# Reviewing a minibinder against a Eubacteriales N-acetyltransferase domain

A phenylalanine stands out among acidic side chains on one helix of the target, an N-acetyltransferase domain-containing protein from Eubacteriales. The site extends from this helix to the target's C-terminal tail and a strand near its N-terminus.

Target sequence: MPDINLKAVLLVRLSEAELPDLEAFDCGDAEMNSFLKDEAYSEQESGMNSTILLYYQGELAAFCSVCCDSIPLSKKEREEEKIEAAYKVPAIKIARLGRAFKYKDYGVGSFLIDYVKDIAFELSASKVGVRFLTLDAYSGKEQYYSDKGFIRNEAMNKRMDGTVSMRADVFD

Starting 76-residue minibinder: DREIIFNPENFDEYIESYIDIKMRRVRNIVNPEFKRRRIRRLARFLRRLLHFPGLDGQVRERIEERLDELERLLFR

Here is the predicted structure of the unmutated complex.
């Protein structure tokens, strides 16, 4: 894990107060930039997701948007995970994860993923069933998430949008 | 109004509270396999935190005590 300065990190859930900061955010993906700028707040207010912002040294360095989901597991995957009854397993989805170009090598993405895993575990421990984190990795990003402990979902391995469905164990 | 999750200005208080909550969660896990996984995860976090140069000395000492507890839980 990179040596992120924890005293330089501010983590907030998106509110009206952060909206002016979104215009300058640039992760190198125009669709991701536009989502944060134009869609994230309204989607959050309508209950479609929750967006978490990471500021590093006073600058918006990363964000993620999370929602509820479920993932189908193959028979082999269910046997490996010791899940007998359900072929669709409850999860928290990282629907979006964007890292500002300036901060790509600072570990800000890992910080957000760890935070999301932590809230998923807290939900699972006392509130609502959550067994995995899940996400859809864009082409070229599968290794990034594999290095963060995600593994490929076999039952969802043929996707028309060119993404790879992956999962991480909430207990790991 | 901002919805602050983690504030660097109150780091020492936040991190101690976070650790106390996580220790309680780990102690209360019933499934032995999941308990071992969460113990190892928390221990890894605490070891990384000990390398953070901005830690207060009392916070560092408490983290060391928590690591000793986690190691005992792991080995019974």
């Amino acid at each position: 894990m990179p040596d992120i300065n924890l005293k330089a990190v501010l983590l907030v859930r998106l509110s009206e107060a952060e909206l002016p900061d979104l215009e300058a955010f640039d992760c190198g993906d125009a669709e991701m930039n536009s989502f944060l700028k134009d869609e994230a707040y309204s989607e959050q207010e309508s209950g479609m997701n929750s967006t978490i912002l990471l500021y590093y040294q006073g600058e918006l360095a990363a964000f993620c948007s999370v929602c509820c989901d479920s993932i189908p597991l193959s028979k082999k995957e269910r046997e490996e995970e010791k899940i007998e009854a359900a072929y669709k397993v409850p999860a928290i989805k990282i629907a979006r994860l964007g890292r500002a170009f300036k901060y790509k090598d600072y570990g800000v993405g890992s910080f957000l993923i760890d935070y999301v895993k932590d809230i998923a575990f807290e939900l699972s421990a006392s509130k609502v069933g959550v067994r995995f984190l899940t996400l859809d990795a864009y082409s070229g990003k599968e290794q990034y998430y594999s290095d963060k402990g995600f593994i490929r979902n076999e039952a969802m391995n043929k996707r028309m949008d060119g993404t790879v469905s992956m999962r991480a164990d909430v207990f790991d | 109004d901002r919805e602050i999750i983690f504030n660097p200005e109150n780091f020492d208080e936040y991190i101690e509270s976070y650790i106390d909550i996580k220790m309680r969660r780990v102690r209360n896990i019933v499934n032995p396999e999941f308990k071992r996984r969460r113990i190892r995860r928390l221990a890894r976090f605490l070891r990384r935190l000990l390398h953070f140069p901005g830690l207060d000395g009392q916070v560092r000492e408490r983290i060391e005590e928590r690591l000793d507890e986690l190691e005992r839980l792991l080995f019974r």

The binder's N-terminal loop pairs with the backbone of target Leu11 and Arg13, while two binder helices face target Asp118, Phe121 and Glu122. Computation, rather than experiment, supplies every structure and binding outcome here. Each design adds substitutions to the incumbent, the best binder so far.

## Design 1: Phe6Leu + Arg25Gly + Arg37His

Binder Phe6 rests on target Val9 and Leu11. Binder Arg25 contacts target Phe121 and forms a salt bridge with Glu122, while Arg37 pairs with target Asp169 and Asp172. Taken as a set, the substitutions are predicted to disfavor binding strongly.

Binder Leu6 keeps the backbone hydrogen bond to target Leu11, but Gly25 and His37 hardly reach the target. The lost salt bridges are a likely cause, and glycine may also destabilize the first helix.

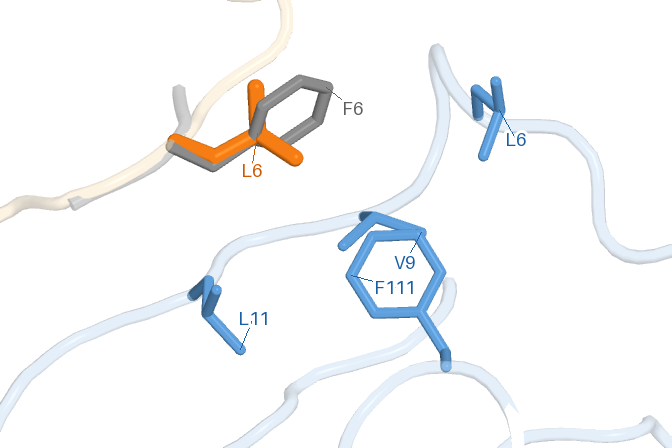
Phe6Leu beside target Leu6, Val9, Leu11 and Phe111, with the old side chain gray, the new one orange and target residues blue. Here and below, any dashes link polar atoms that lie close in one sampled model; some don't hold up in repeat predictions, and the text doesn't count them.

## Design 2: Ile5Asp + Arg37Gln + Phe52Tyr

Binder Ile5 nestles among target Leu11, Val12, Arg13, Ile52 and Tyr115. Binder Arg37 holds the target's acidic tail, and Phe52 covers target Asn5, Leu6 and Lys7. For this binder, predicted association is heavily disfavored relative to the incumbent.

The binder cannot be placed reliably, so there are no new contacts to inspect. Putting aspartate in a largely hydrophobic pocket is plausibly costly, though the other substitutions may contribute.

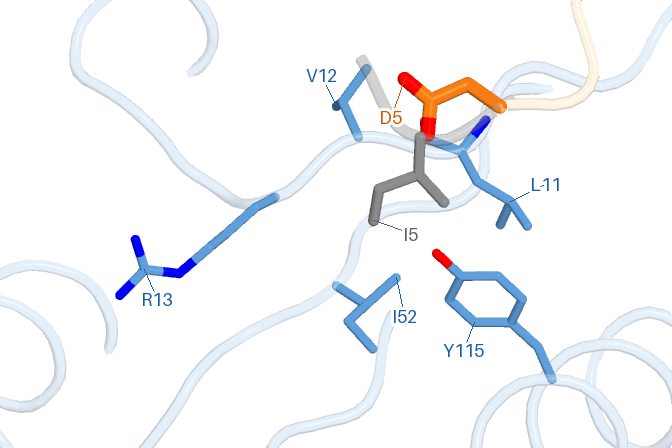
Ile5Asp with target Leu11, Val12, Arg13, Ile52 and Tyr115.

## Design 3: Pro8Val + Arg38Met

Binder Pro8 lies against target Lys7, Val9 and Leu10. Binder Arg38 pairs with target Asp118, hydrogen-bonds to the Val170 backbone and touches Phe121 and Phe171. With these substitutions in place, the target is expected to be engaged less well than by the incumbent.

Binder Met38 keeps the aromatic contacts but loses the polar ones, and Val8 retains only target Lys7. Hydrophobic bulk may be an incomplete substitute for this arginine, although the effects are not separated.

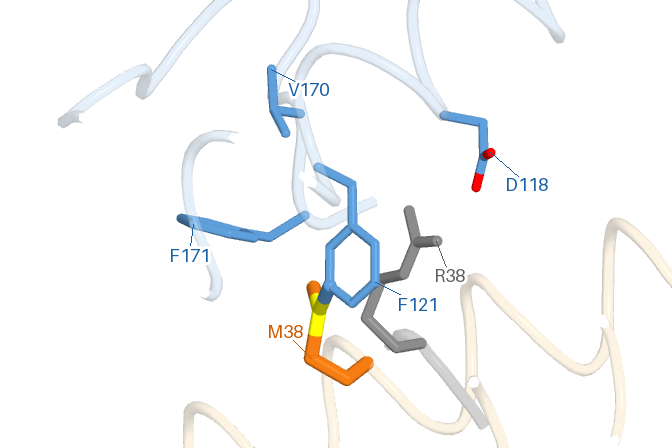
Arg38Met with target Asp118, Phe121, Val170 and Phe171.

## Design 4: Lys22Met + Arg25Tyr + Pro53Glu

Binder Lys22 forms salt bridges with target Asp118 and Glu122, Arg25 meets target Phe121 and Glu122, and Pro53 has no consistent partner. The takeaway for this combination: predicted binding improves greatly. It replaces the starting design as the incumbent.

Binder Met22 and Tyr25 both lie against target Phe121 and Glu122, and the tyrosine extends to target Ala125 and hydrogen-bonds to Ser126. Binder Glu53 makes no lasting contact. Covering the surface around the phenylalanine probably repays the loss of salt bridges, which are often worth little when exposed to water.

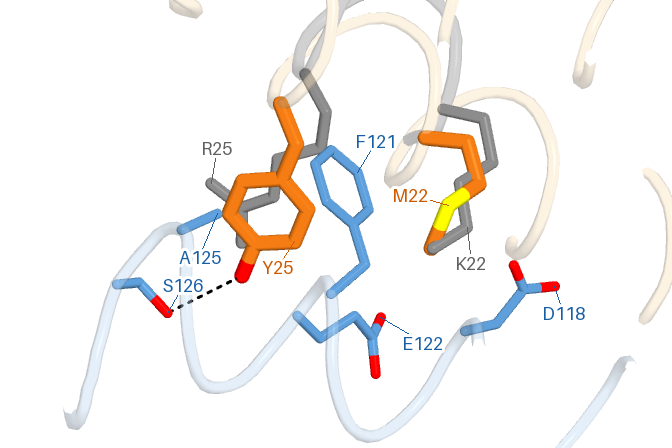
Arg25Tyr and Lys22Met with target Asp118, Phe121, Glu122, Ala125 and Ser126.

## Design 5: Glu3Ile + Ile21Leu

Binder Glu3 holds target Arg13 through backbone pairing and a salt bridge, while Ile21 grazes target Glu122. Taken together, the substitutions appear to disfavor binding in the predictions.

Binder Ile3 preserves the backbone pairing but cannot complement the arginine's charge, a plausible source of the decline. Binder Leu21 stays marginal, though neighboring Met22 loses contact with target Glu122.

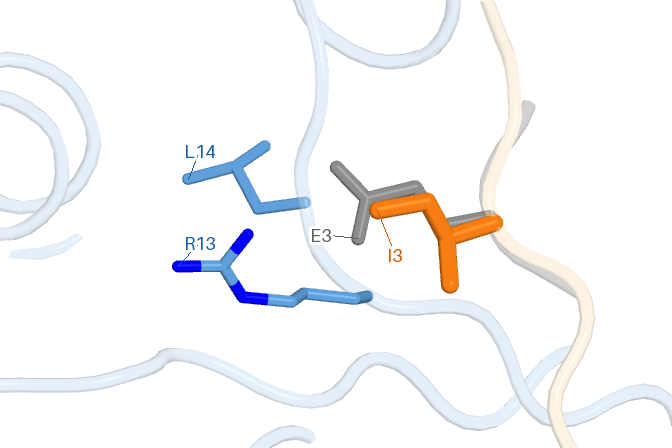
Glu3Ile with target Arg13 and Leu14.

## Design 6: Ile4Val + Ile5Leu + Ser17Arg

Binder Ile4 skims the target strand, Ile5 fills the pocket beside it, and Ser17 has no regular contact. For the binder carrying these substitutions, computed association is on par with the incumbent, which stays.

Binder Leu5 reaches the same target residues as isoleucine, suggesting that the pocket accepts either shape at this size. Binder Val4 and Arg17 add little contact.

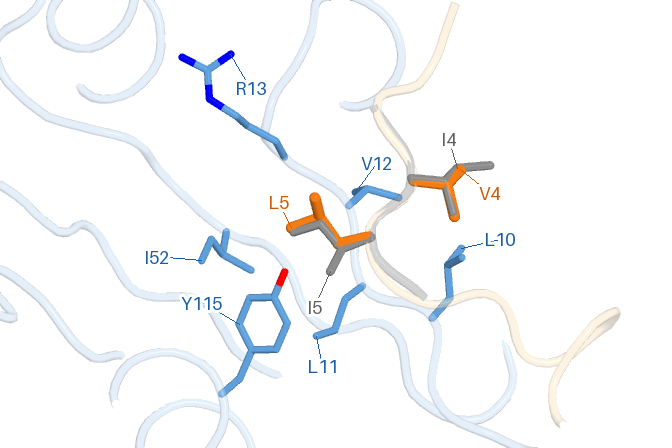
Ile5Leu and Ile4Val with target Leu10 through Arg13, Ile52 and Tyr115.

## Design 7: Ile4Val + Phe45Arg

Binder Ile4 lightly touches target Leu10 through Val12, and Phe45 has no stable target partner. With the pair in place, the modelled target is engaged about as well as before, and the incumbent stays.

Binder Val4 settles on target Leu10, and Arg45 gains a salt bridge with target Asp118. Meanwhile binder Ile5 and Pro8 lose some strand contacts, so gains and losses may cancel.

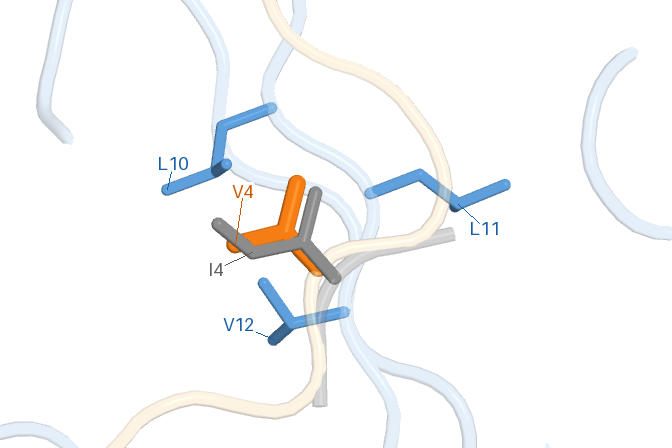
Ile4Val with target Leu10, Leu11 and Val12.

## Design 8: Asn7Glu + Glu33Leu + Arg48Lys

Binder Asn7 contacts target Leu10, Glu33 brushes target Lys82, and Arg48 leans on target Met1. The takeaway here: predicted binding holds steady, and nothing is carried forward.

Binder Glu7 only grazes the strand, while Leu33 and Lys48 have no persistent partners. The original contacts seem peripheral enough to lose cheaply.

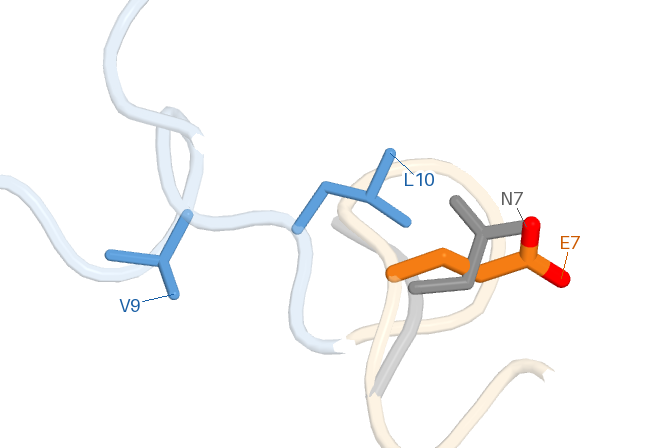
Asn7Glu with target Val9 and Leu10.

## Design 9: Arg2Gln + Ile4Val + Ile5Val

Binder Arg2 forms a salt bridge with target Glu18, Ile4 skims the strand, and Ile5 reaches target Ile52 in the pocket. As a group, the substitutions are predicted to disfavor binding.

Binder Gln2 offers target Glu18 a neutral hydrogen bond, and the shorter Val5 loses target Arg13 and Ile52. Since Ile4Val appears in two neutral designs, an underfilled pocket or the lost charge pair is the likelier cause.

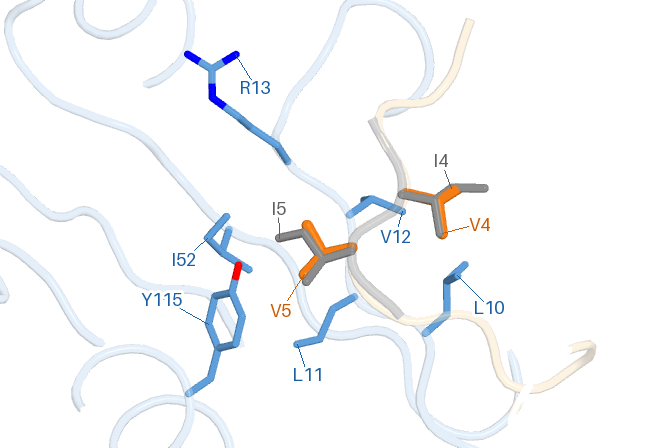
Ile5Val and Ile4Val with target Leu10 through Arg13, Ile52 and Tyr115.

## Design 10: Glu3Asp + Phe6Lys

Binder Glu3 pairs with target Arg13, while Phe6 touches target Val9 and bonds to the Leu11 backbone. For this binder, predicted association roughly matches the incumbent, which is retained.

Binder Asp3 keeps the salt bridge. Binder Lys6 keeps the backbone pairing, lies along target Leu11 and Phe111, and hydrogen-bonds to the backbone of target Leu6 and Val9. An aromatic ring therefore seems dispensable here.

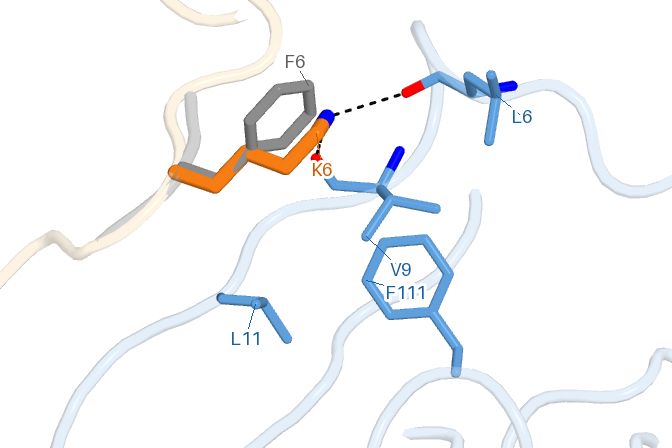
Phe6Lys with target Leu6, Val9, Leu11 and Phe111.

## Design 11: Arg2His + Ile5Trp + Phe6Tyr

Binder Arg2 pairs with target Glu18, Ile5 occupies the pocket, and Phe6 rests on target Val9. With these substitutions in place, predicted engagement of the target is far worse than by the incumbent.

Binder Trp5 reaches target Ile119 but loses Val12, His2 trades the salt bridge for a hydrogen bond, and Tyr6 adds contacts. The contacts alone do not explain so large a drop. Strain from the bulky tryptophan and the loss of Arg2's charge are both candidates.

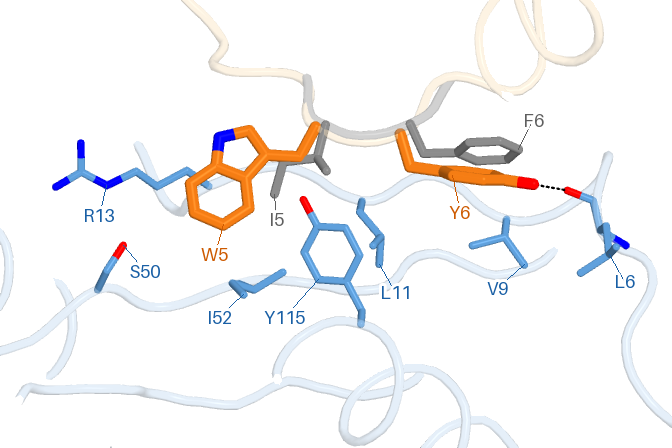
Ile5Trp and Phe6Tyr with target Val9, Leu11, Arg13, Ile52 and Tyr115.

## Design 12: Glu3Gln + Ile21Glu

Binder Glu3 makes its salt bridge with target Arg13, and Ile21 sits at the edge of target Glu122. Taken together, the substitutions appear binding-neutral in the predictions and are not kept.

Binder Gln3 hydrogen-bonds to target Arg13, while Glu21 puts a like charge near target Glu122 without evident net cost. Comparison with design 5 suggests that a polar partner for the arginine is sufficient, even if uncharged.

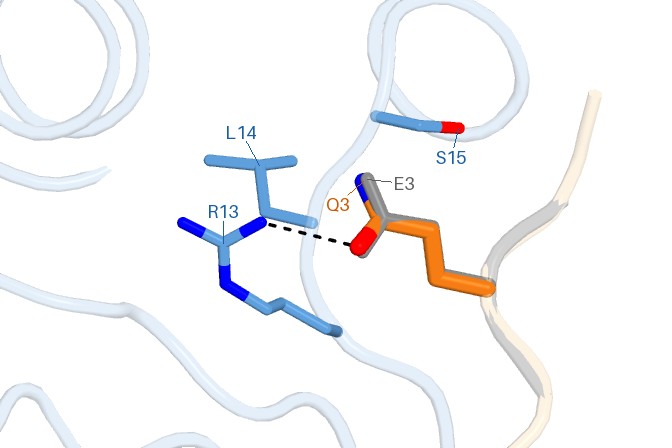
Glu3Gln with target Arg13, Leu14 and Ser15.

## Design 13: Phe11Ala + Arg37Tyr + Arg41Trp

Binder Phe11 covers target Leu6 and Lys7. Binder Arg37 pairs with target Asp169 and Asp172, and Arg41 with target Asp114 and Asp118. For the binder carrying this set, modelled association is strongly disfavored relative to the incumbent.

Binder Ala11 scarcely reaches the target, and Tyr37 makes no sustained contact. Binder Trp41 lies on target Asp118 and Phe121 but cannot form salt bridges. Losing both charge pairing and hydrophobic cover probably accounts for the decline.

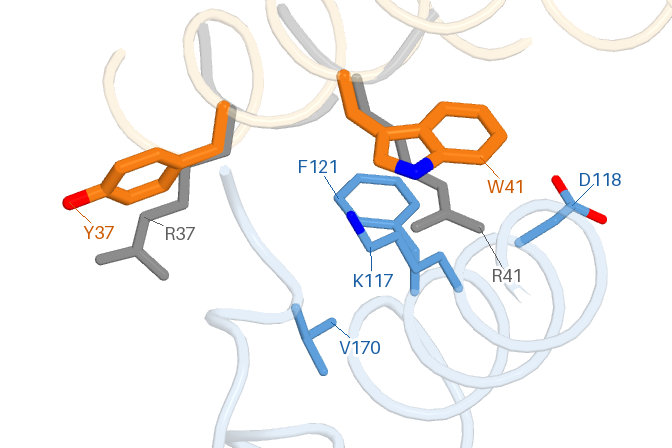
Arg41Trp and Arg37Tyr with target Lys117, Asp118, Phe121 and Val170, the old binder overlaid on the new pose.

## Design 14: Arg37Glu + Arg38Glu

Between them, binder Arg37 and Arg38 pair with target Asp118, Asp169 and Asp172 and contact Phe121 and Phe171. The takeaway for this charge reversal: predicted binding deteriorates sharply.

Binder Glu37 loses steady contact, Glu38 only brushes target Phe171, and the binder shifts position. Repulsion from the target's aspartates is the natural inference.

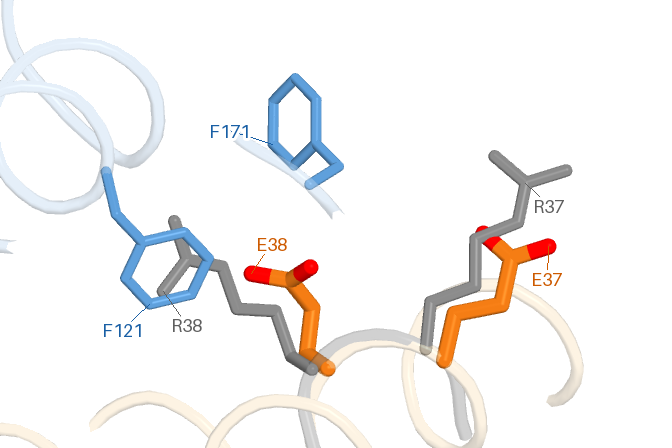
Arg38Glu and Arg37Glu with target Phe121 and Phe171, the old binder overlaid on the new pose.

## Design 15: Phe6Leu + Pro8Thr

Binder Phe6 touches target Val9, and Pro8 sits against target Lys7, Val9 and Leu10. With this pair in place, the target is predicted to be engaged better than by the incumbent, and both substitutions are carried forward.

Binder Leu6 keeps the backbone pairing, and Thr8 hydrogen-bonds to the backbone of target Lys7. Binder Asp12 gains a salt bridge with that lysine, and Ile4 settles on target Leu10. These additions may outweigh the packing lost, though neither substitution is tested alone.

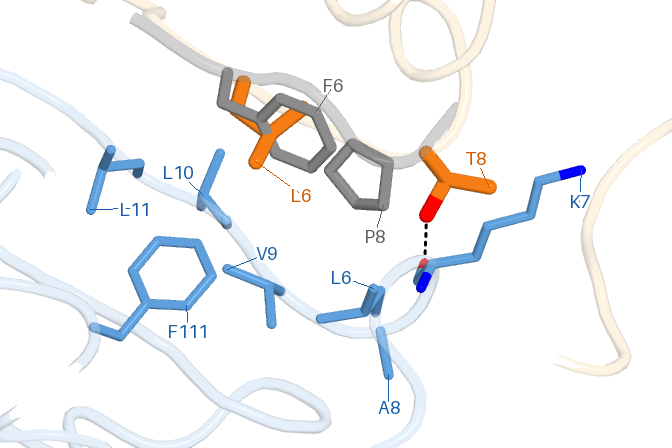
Phe6Leu and Pro8Thr with target Leu6 through Leu11 and Phe111.

## Design 16: Ile21Leu + Leu49Glu + Phe52Leu

Binder Ile21 and Leu49 graze target Glu122 and Leu6, respectively, while Phe52 spans target Asn5, Leu6 and Lys7. The takeaway for this set: computed binding deteriorates greatly.

Binder Leu52 reaches only target Leu6, Leu21 remains marginal, and Asp12 loses its salt bridge with target Lys7. Reduced cover is a plausible cause, perhaps compounded by the charge of binder Glu49 beside target Leu6.

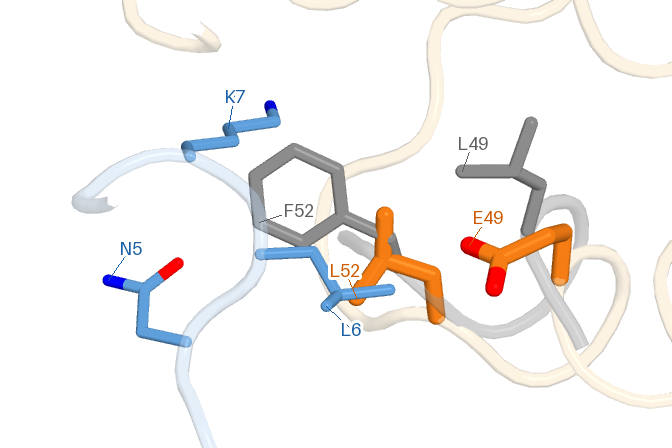
Phe52Leu and Leu49Glu with target Asn5, Leu6 and Lys7.

## The resulting binder

The best overall is design 15, which carries Phe6Leu + Pro8Thr + Lys22Met + Arg25Tyr + Pro53Glu. It is predicted to bind far better than the starting design, with a confidently modelled interface.

Final sequence: DREIILNTENFDEYIESYIDIMMRYVRNIVNPEFKRRRIRRLARFLRRLLHFEGLDGQVRERIEERLDELERLLFR

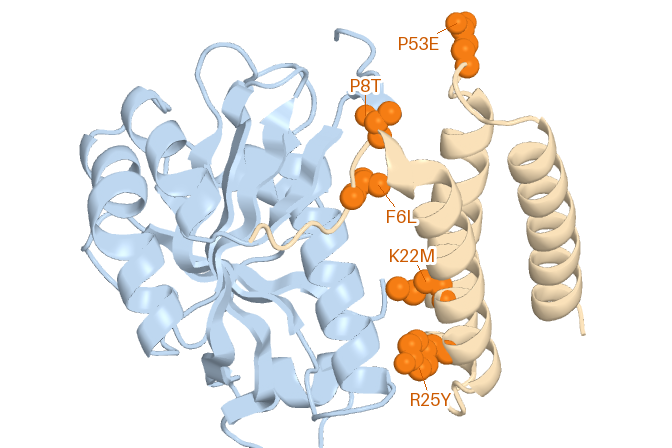
The final complex, with the target pale blue, the binder pale orange and side chains that differ from the start as orange spheres.

## What this target wants

Because every design combines substitutions, preferences at single positions are inferences. Around target Phe121, the predictions favor hydrophobic cover from binder Met22 and Tyr25, with the tyrosine also bonding to target Ser126. For the nearby target aspartates, they favor arginines at binder positions 37, 38 and 41. Every design replacing any of these is predicted to bind worse.

Along the target strand, the predictions favor intact backbone pairing, arginine at binder position 2, an acidic or amide side chain at 3, and isoleucine or leucine at 5. Binder positions 4 and 6 are more permissive, and threonine at 8 is favored alongside leucine at 6. Binder Phe11 and Phe52 seem worth keeping over target Leu6 and Lys7.

The predictions argue against a charged, smaller or much larger side chain at binder position 5, glycine at 25, smaller side chains at 11 and 52, and acidic residues at 37 and 38.